# Antibody swaps against PqqD

The target is coenzyme PQQ synthesis protein D (PqqD) from Pseudonocardiaceae.

Target sequence: MRVRASDISARTIGDETIVLSLSTSKYFTITGVGTRLFELLAEDRSLDDLVGAITSEYEIDADTARRDIEAFLGRLRDAELLH

Starting antibody Fv, numbered sequentially along each chain: VH: EVQLVESGGGLVQPGGSLRLSCAASGFTVSNYFMNWVRQAPGKGLEWVGEIEDKHYSGTTHYAESVKGRFTISRDDSKNSLYLQMNSLKTEDTAVYYCARLRRPYAIEEREPDPEEPWGQGTTVTVSS VL: DIVMTQTPLSLSVTPGQPASISCKSSQSLLFSTSRSSLNWVLQKPGQSPQRLIYEASNRASGVPDRFSGSGSGTDFTLKISRVEAEDVGVYYCMQSYSLITFGQGTKLEIK

All structures and effects on binding here are computed rather than measured, so they may not hold in the laboratory.

## Light-chain serine 32 to glycine

Light-chain Ser32, in the CDR-L1 loop, rests against target Glu16 and hydrogen bonds to it. Swapping it for glycine removes the side chain.

This variant scores below the starting antibody, which remains the working design. Gly32 makes no lasting contact with the target. A serine hydroxyl is a good partner for a carboxylate, and glycine probably gives up that pairing while also loosening the loop.

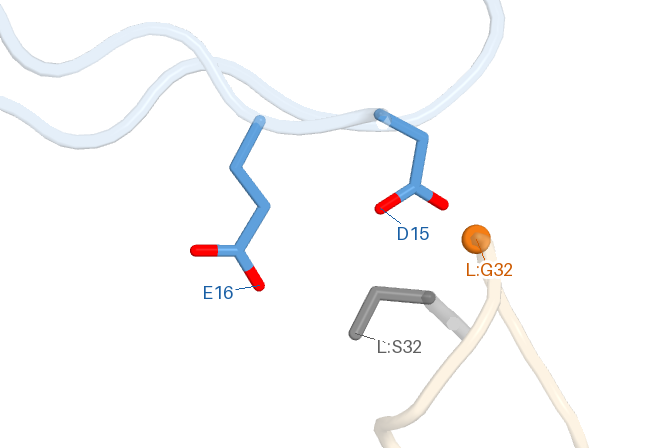
Light-chain serine 32 to glycine, with the old side chain in gray, the new residue in orange, and target Asp15 and Glu16 in blue. Throughout, dashed lines are the polar contacts of just the one model drawn; the text goes by what most predictions agree on, which may be fewer bonds.

## Heavy-chain aspartate 53 to glutamate

In CDR-H2, heavy-chain Asp53 forms a salt bridge with Arg75 on a target helix. Glutamate carries the same charge one carbon farther out.

The swap scores below the working design and is dropped. The salt bridge survives and heavy-chain Ile107 gains a backbone hydrogen bond to target Arg75, but light-chain Ser32 loses its bond to target Glu16. Accommodating the longer acid may shift the fit elsewhere.

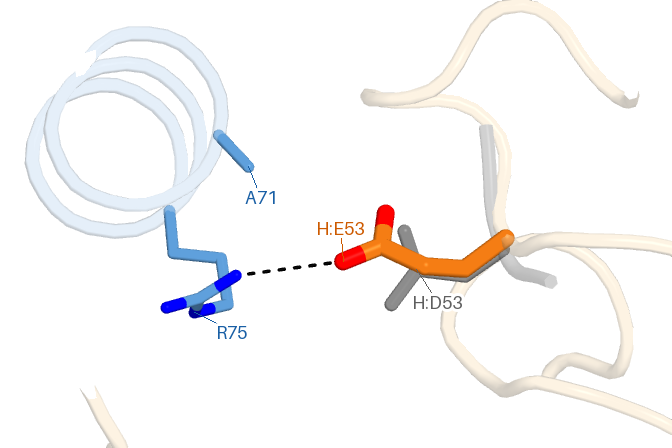
Heavy-chain aspartate 53 to glutamate, beside target Ala71 and Arg75.

## Heavy-chain arginine 110 to phenylalanine

Heavy-chain Arg110, in CDR-H3, lies against target Ile18, Tyr27, Phe28 and Thr29, and its backbone hydrogen bonds to that of Tyr27. Phenylalanine replaces the long, charged side chain with a ring.

The two versions score about level, so arginine stays. Phe110 keeps the backbone bond but touches only Tyr27, and heavy-chain Tyr56 loses a hydrogen bond to target Asp68. The backbone may matter more here than the side chain.

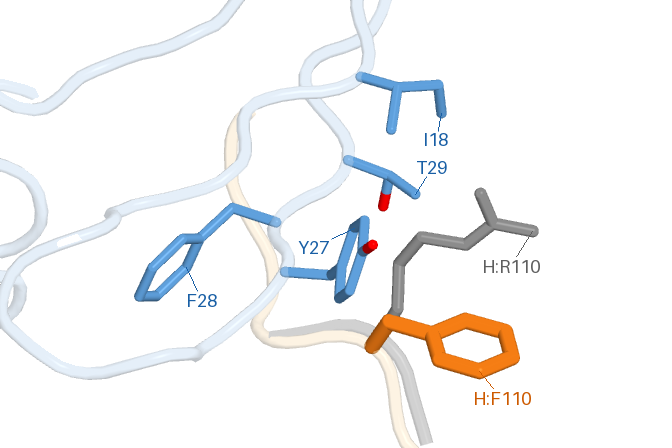
Heavy-chain arginine 110 to phenylalanine, with target Ile18, Tyr27, Phe28 and Thr29.

## Heavy-chain tyrosine 56 to tryptophan

Heavy-chain Tyr56, in CDR-H2, sits against Arg67, Asp68 and Ala71 of the target helix and hydrogen bonds to Asp68. Tryptophan is bulkier and has no hydroxyl.

The variant scores far below the working design and is discarded. The prediction settles on no reliable arrangement of the complex, so there are no new contacts to interpret. One possibility is that the larger ring fits poorly against the helix.

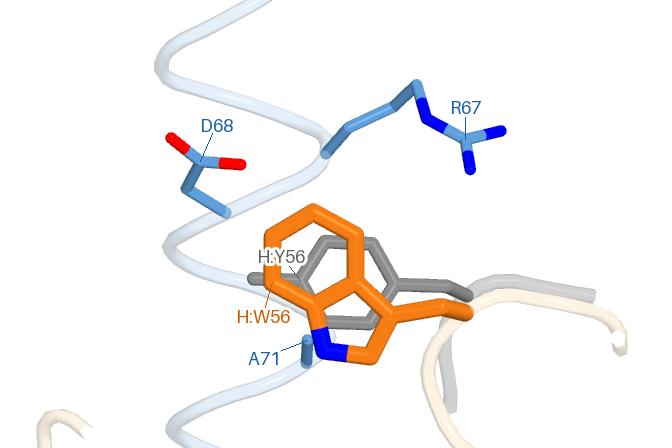
Heavy-chain tyrosine 56 to tryptophan, near target Arg67, Asp68 and Ala71.

## Heavy-chain tyrosine 105 to valine and arginine 110 to valine

Two large CDR-H3 residues become valines. Heavy-chain Tyr105 leans on target Arg75 and makes a backbone hydrogen bond to Thr31, while heavy-chain Arg110 covers target Ile18 and the strand from Tyr27 to Thr29.

Together the swaps score above the working design, and both are carried forward. Val105 still touches Arg75 but lacks the Thr31 bond. Val110 keeps the backbone bond to Tyr27 and contacts Tyr27 and Phe28. Heavy-chain Tyr56 loses its bond to target Asp68.

These losses do not explain the gain. Valine favors an extended backbone, which may help the loop lie along the target strand, but neither swap can be credited alone.

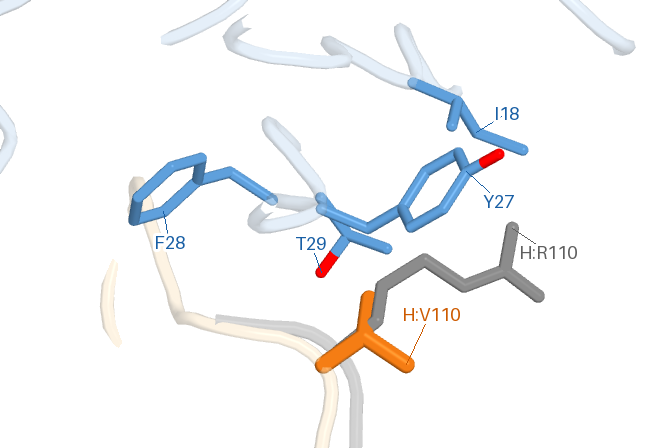
Heavy-chain arginine 110 to valine, with target Ile18, Tyr27, Phe28 and Thr29.

## Heavy-chain glutamate 52 to aspartate

Heavy-chain Glu52, in CDR-H2, forms a salt bridge with target Arg67. Aspartate keeps the charge with less reach.

The shorter acid scores above its parent and joins the working design. Asp52 has no persistent target contact, but heavy-chain Tyr56 regains its hydrogen bond to target Asp68. Giving up the bridge may let the loop settle better against the helix. Salt bridges can be worth little, since both charges shed water to form them.

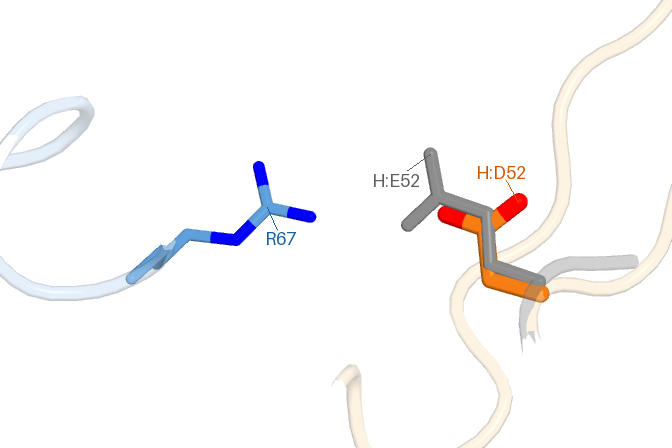
Heavy-chain glutamate 52 to aspartate, beside target Arg67.

## Heavy-chain tyrosine 56 to tryptophan and glutamate 109 to tyrosine

Tryptophan again replaces heavy-chain Tyr56, which meets target Arg67, Asp68 and Ala71. In CDR-H3, tyrosine replaces heavy-chain Glu109, which lies against target Lys26 and Phe28.

The pair scores far below the working design, and neither swap is kept. Tyr109 touches the same residues as the glutamate did. Trp56 contacts Ala71 and Arg75, leaving Arg67 and Asp68. Given its earlier result alone, tryptophan is the likelier cause, and the effect of Tyr109 is unknown.

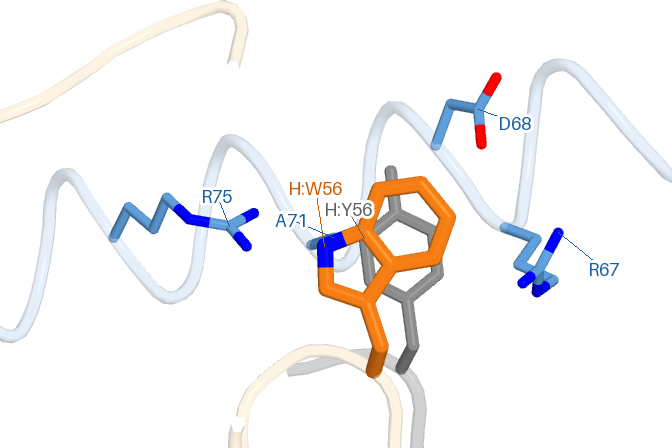
Heavy-chain tyrosine 56 to tryptophan, with target Arg67, Asp68, Ala71 and Arg75.

## Heavy-chain tyrosine 56 to asparagine

Here a small amide replaces heavy-chain Tyr56, whose ring lies on the target helix and whose hydrogen bond reaches Asp68.

This variant scores about even with the working design, which keeps tyrosine. Asn56 only grazes target Ala71 and Arg75. The tyrosine's contacts therefore seem dispensable, suggesting that the trouble with tryptophan is its bulk or shape.

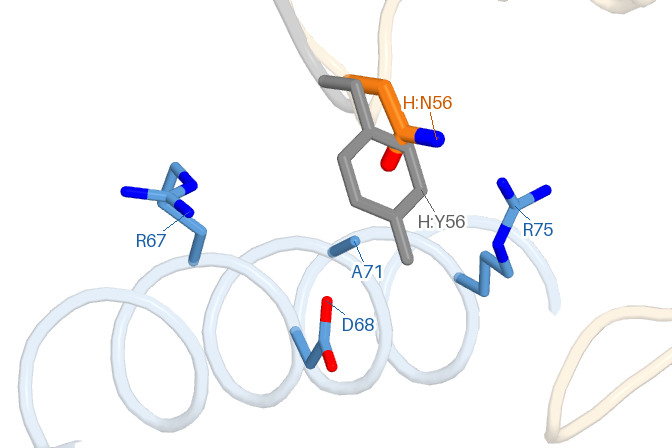
Heavy-chain tyrosine 56 to asparagine, with target Arg67, Asp68, Ala71 and Arg75.

## Heavy-chain valine 105 to lysine and light-chain arginine 35 to asparagine

Heavy-chain Val105 rests on target Arg75, and light-chain Arg35, in CDR-L1, forms a salt bridge with target Glu16. The swaps add a positive charge at the first site and remove one at the second.

The result scores far below the working design and is set aside. Lys105 only brushes target Asp68 and Arg75, and Asn35 scarcely reaches Glu16. Repulsion between lysine and Arg75, loss of the salt bridge, or both could be responsible.

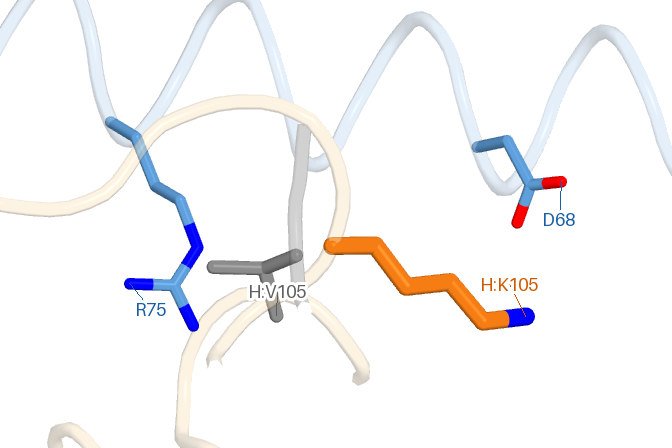
Heavy-chain valine 105 to lysine, near target Asp68 and Arg75.

## Heavy-chain histidine 55 to leucine

Heavy-chain His55, in CDR-H2, covers target Ala71, Gly74 and Arg75 and hydrogen bonds to Asp78. Leucine is of similar size but nonpolar.

Scoring is essentially unchanged, and histidine stays. Leu55 covers the same patch without the hydrogen bond, and heavy-chain Lys54 loses its salt bridge to target Asp78. Covering this stretch of helix seems to count for more than the polar links to Asp78.

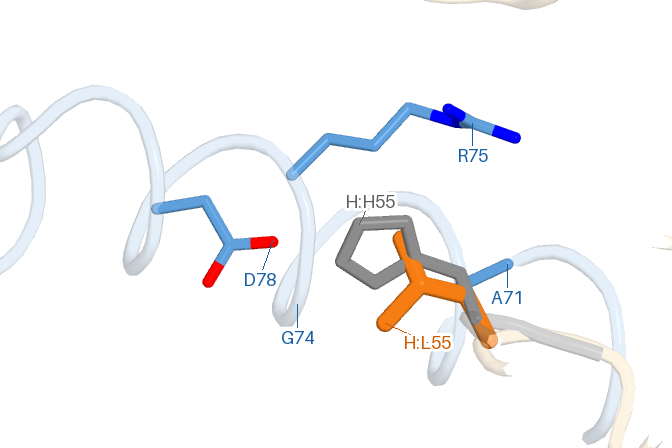
Heavy-chain histidine 55 to leucine, with target Ala71, Gly74, Arg75 and Asp78.

## Heavy-chain alanine 106 to leucine

In CDR-H3, heavy-chain Ala106 pairs its backbone with that of target Thr31 and touches Phe72. Leucine extends its methyl group into a branched hydrocarbon.

The variant scores above the working design and takes its place. Leu106 keeps both contacts and also reaches target Val33, Gly34 and Asp68, while heavy-chain Val105 gains a backbone hydrogen bond to Thr31. Leucine probably fills space between the target's helices that alanine leaves empty, burying nonpolar surface and steadying the neighboring backbone.

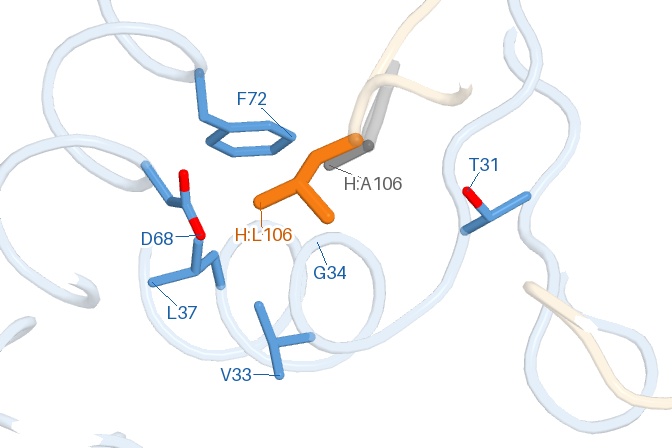
Heavy-chain alanine 106 to leucine, among target Thr31, Val33, Gly34, Leu37, Asp68 and Phe72.

## Heavy-chain histidine 55 to leucine, with Leu106 present

The updated working design now receives leucine in place of heavy-chain His55, which still lies over target Ala71, Gly74 and Arg75 and bonds to Asp78.

Again the swap scores about level and is not adopted. Leu55 keeps the packing and loses the hydrogen bond, but this time heavy-chain Lys54 holds its salt bridge. A similar outcome with and without that bridge suggests it contributes little.

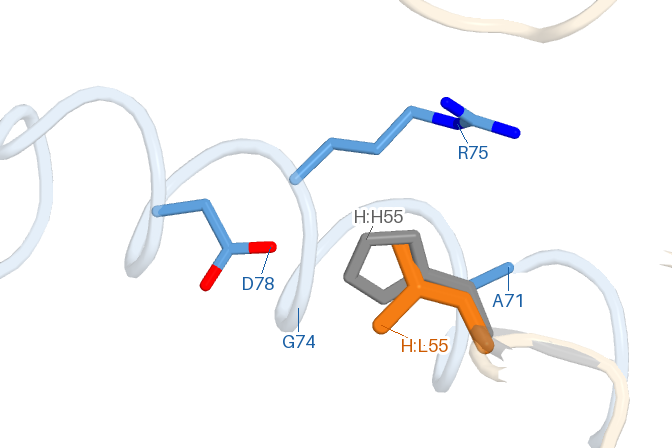
Heavy-chain histidine 55 to leucine, beside target Ala71, Gly74, Arg75 and Asp78.

## Heavy-chain valine 110 to lysine

Heavy-chain Val110 touches target Tyr27 and Phe28 and shares a backbone hydrogen bond with Tyr27. Lysine brings back a long, positive side chain.

The variant scores neither clearly above nor below the working design, so valine remains. Lys110 retains the bond and packing with Tyr27 but leaves Phe28. Backbone pairing is available to arginine, phenylalanine, valine and lysine alike, which probably explains this position's tolerance.

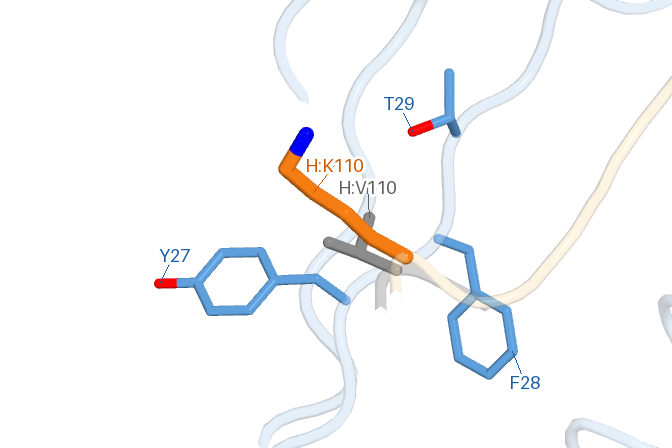
Heavy-chain valine 110 to lysine, with target Tyr27, Phe28 and Thr29.

## Light-chain threonine 33 to glutamate

Light-chain Thr33, in CDR-L1, hydrogen bonds to target Asp15 through both backbone and side chain. Glutamate introduces a longer, acidic side chain.

It scores on a par with threonine, and the working design is unchanged. Glu33 keeps the backbone bond and lies against Asp15, bringing like charges close together. The added packing may offset the repulsion and lost side-chain bond, or water may screen the charges.

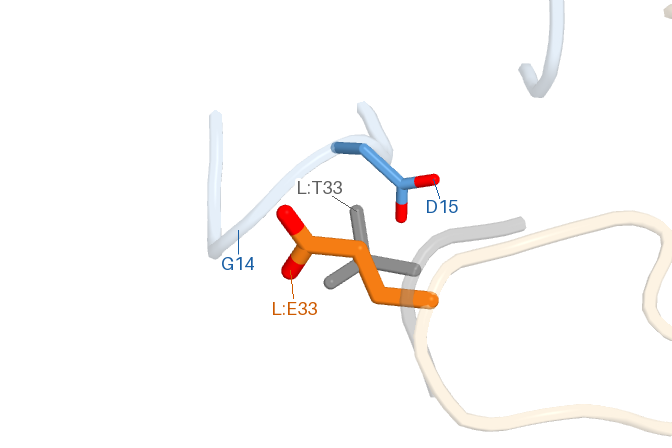
Light-chain threonine 33 to glutamate, near target Gly14 and Asp15.

## Heavy-chain glutamate 108 to phenylalanine and valine 110 to phenylalanine

Heavy-chain Glu108 and Val110 pair backbone to backbone with target Thr29 and Tyr27, respectively. Both become phenylalanine.

This combination scores far below the working design and goes no further. No dependable model of the complex emerges, so contacts cannot explain the drop. Because Phe110 alone is tolerated in the starting antibody, suspicion falls on Phe108 or on the pairing. Alternate residues of a strand point the same way, so the rings could crowd each other.

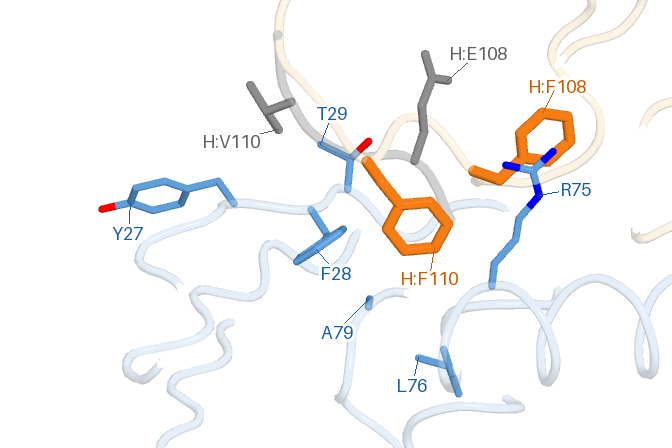
Heavy-chain glutamate 108 to phenylalanine and valine 110 to phenylalanine, overlaid on the earlier design's pose near target Tyr27, Phe28, Thr29 and Arg75.

## Heavy-chain aspartate 53 to glutamine and light-chain serine 32 to glycine

A neutral amide replaces heavy-chain Asp53, the salt-bridge partner of target Arg75. Glycine replaces light-chain Ser32, which hydrogen bonds to target Glu16.

The variant scores far below the working design, which stands. Gln53 makes only a hydrogen bond to Arg75, and Gly32 just skims target Asp15. Light-chain Arg35 loses its bridge to Glu16, and heavy-chain His55 and Tyr56 lose packing against target Ala71 and Asp68, respectively. Disturbing separate anchors may loosen the whole interface, though the glutamine's share is not isolated.

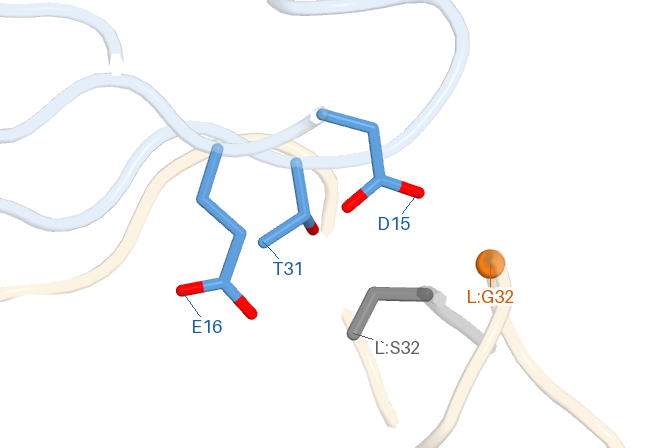
Light-chain serine 32 to glycine, with target Asp15, Glu16 and Thr31.

## Heavy-chain leucine 106 to valine and light-chain serine 32 to glycine

Heavy-chain Leu106, which contacts target Val33, Gly34, Asp68 and Phe72, shortens to valine. Light-chain Ser32, the partner of target Glu16, again becomes glycine.

These swaps score far below the working design and are left behind. Val106 keeps its backbone bond to target Thr31 but no longer reaches Val33 or Asp68, and Gly32 has only a faint contact with Asp15. Heavy-chain Val105 loses its Thr31 bond, and light-chain Arg35 its Glu16 bridge. Glycine is already unfavorable alone, and reduced packing at position 106 may add to the cost.

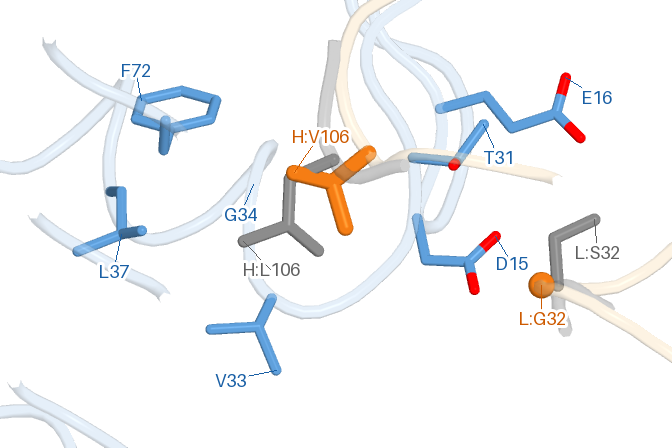
Heavy-chain leucine 106 to valine and light-chain serine 32 to glycine, with target Asp15, Glu16, Thr31, Val33, Gly34 and Phe72.

## Heavy-chain lysine 54 to asparagine

Heavy-chain Lys54, in CDR-H2, forms a salt bridge with target Asp78. Asparagine is shorter and uncharged.

The variant scores about the same as the working design, so lysine is retained. Asn54 has no consistent contact with the target. As with the swaps at heavy-chain position 55, a link to Asp78 appears expendable, perhaps because water satisfies that acid equally well.

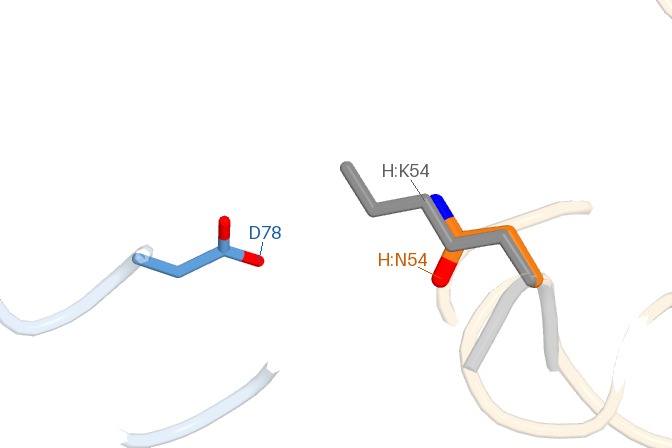
Heavy-chain lysine 54 to asparagine, beside target Asp78.

## The resulting design and what PqqD wants from a binder

The best design carries four heavy-chain swaps: glutamate 52 to aspartate, tyrosine 105 to valine, alanine 106 to leucine and arginine 110 to valine. It scores far above the starting antibody, and its interface is predicted with confidence.

Final sequence: VH: EVQLVESGGGLVQPGGSLRLSCAASGFTVSNYFMNWVRQAPGKGLEWVGEIDDKHYSGTTHYAESVKGRFTISRDDSKNSLYLQMNSLKTEDTAVYYCARLRRPVLIEEVEPDPEEPWGQGTTVTVSS VL: DIVMTQTPLSLSVTPGQPASISCKSSQSLLFSTSRSSLNWVLQKPGQSPQRLIYEASNRASGVPDRFSGSGSGTDFTLKISRVEAEDVGVYYCMQSYSLITFGQGTKLEIK

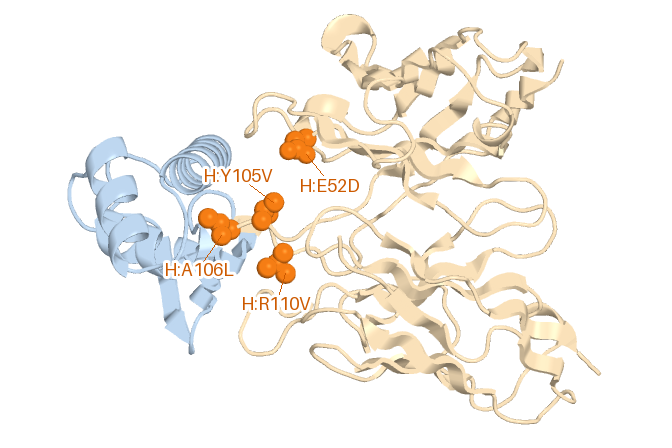
The whole final complex, with the target in pale blue, the antibody in pale orange, and side chains that differ from the start as orange spheres.

The predictions favor a CDR-H3 that runs along the target strand, with heavy-chain positions 106, 108 and 110 pairing their backbones with target Thr31, Thr29 and Tyr27. Nonpolar side chains support this pairing. Heavy-chain Leu106 is preferred to alanine near target Val33 and Phe72, and the unvaried heavy-chain Ile107 contacts target Phe28, Ile30, Phe72, Arg75 and Leu76. Valines at heavy-chain 105 and 110 are favored together, although 110 accepts varied side chains.

Along the target helix, the predictions prefer short acids at heavy-chain 52 and 53, with Asp53 pairing with target Arg75. Histidine or leucine serves at heavy-chain 55, tyrosine or asparagine serves at 56, and bonds to target Asp78 appear optional. On the light chain, they favor keeping the Ser32 hydroxyl, and probably the Arg35 charge, facing target Glu16.

The clearest swaps to avoid for predicted binding are tryptophan at heavy-chain 56, glutamate at heavy-chain 53 and glycine at light-chain 32. Phenylalanines at both heavy-chain 108 and 110 are disfavored as a pair, as is heavy-chain Lys105 combined with light-chain Asn35.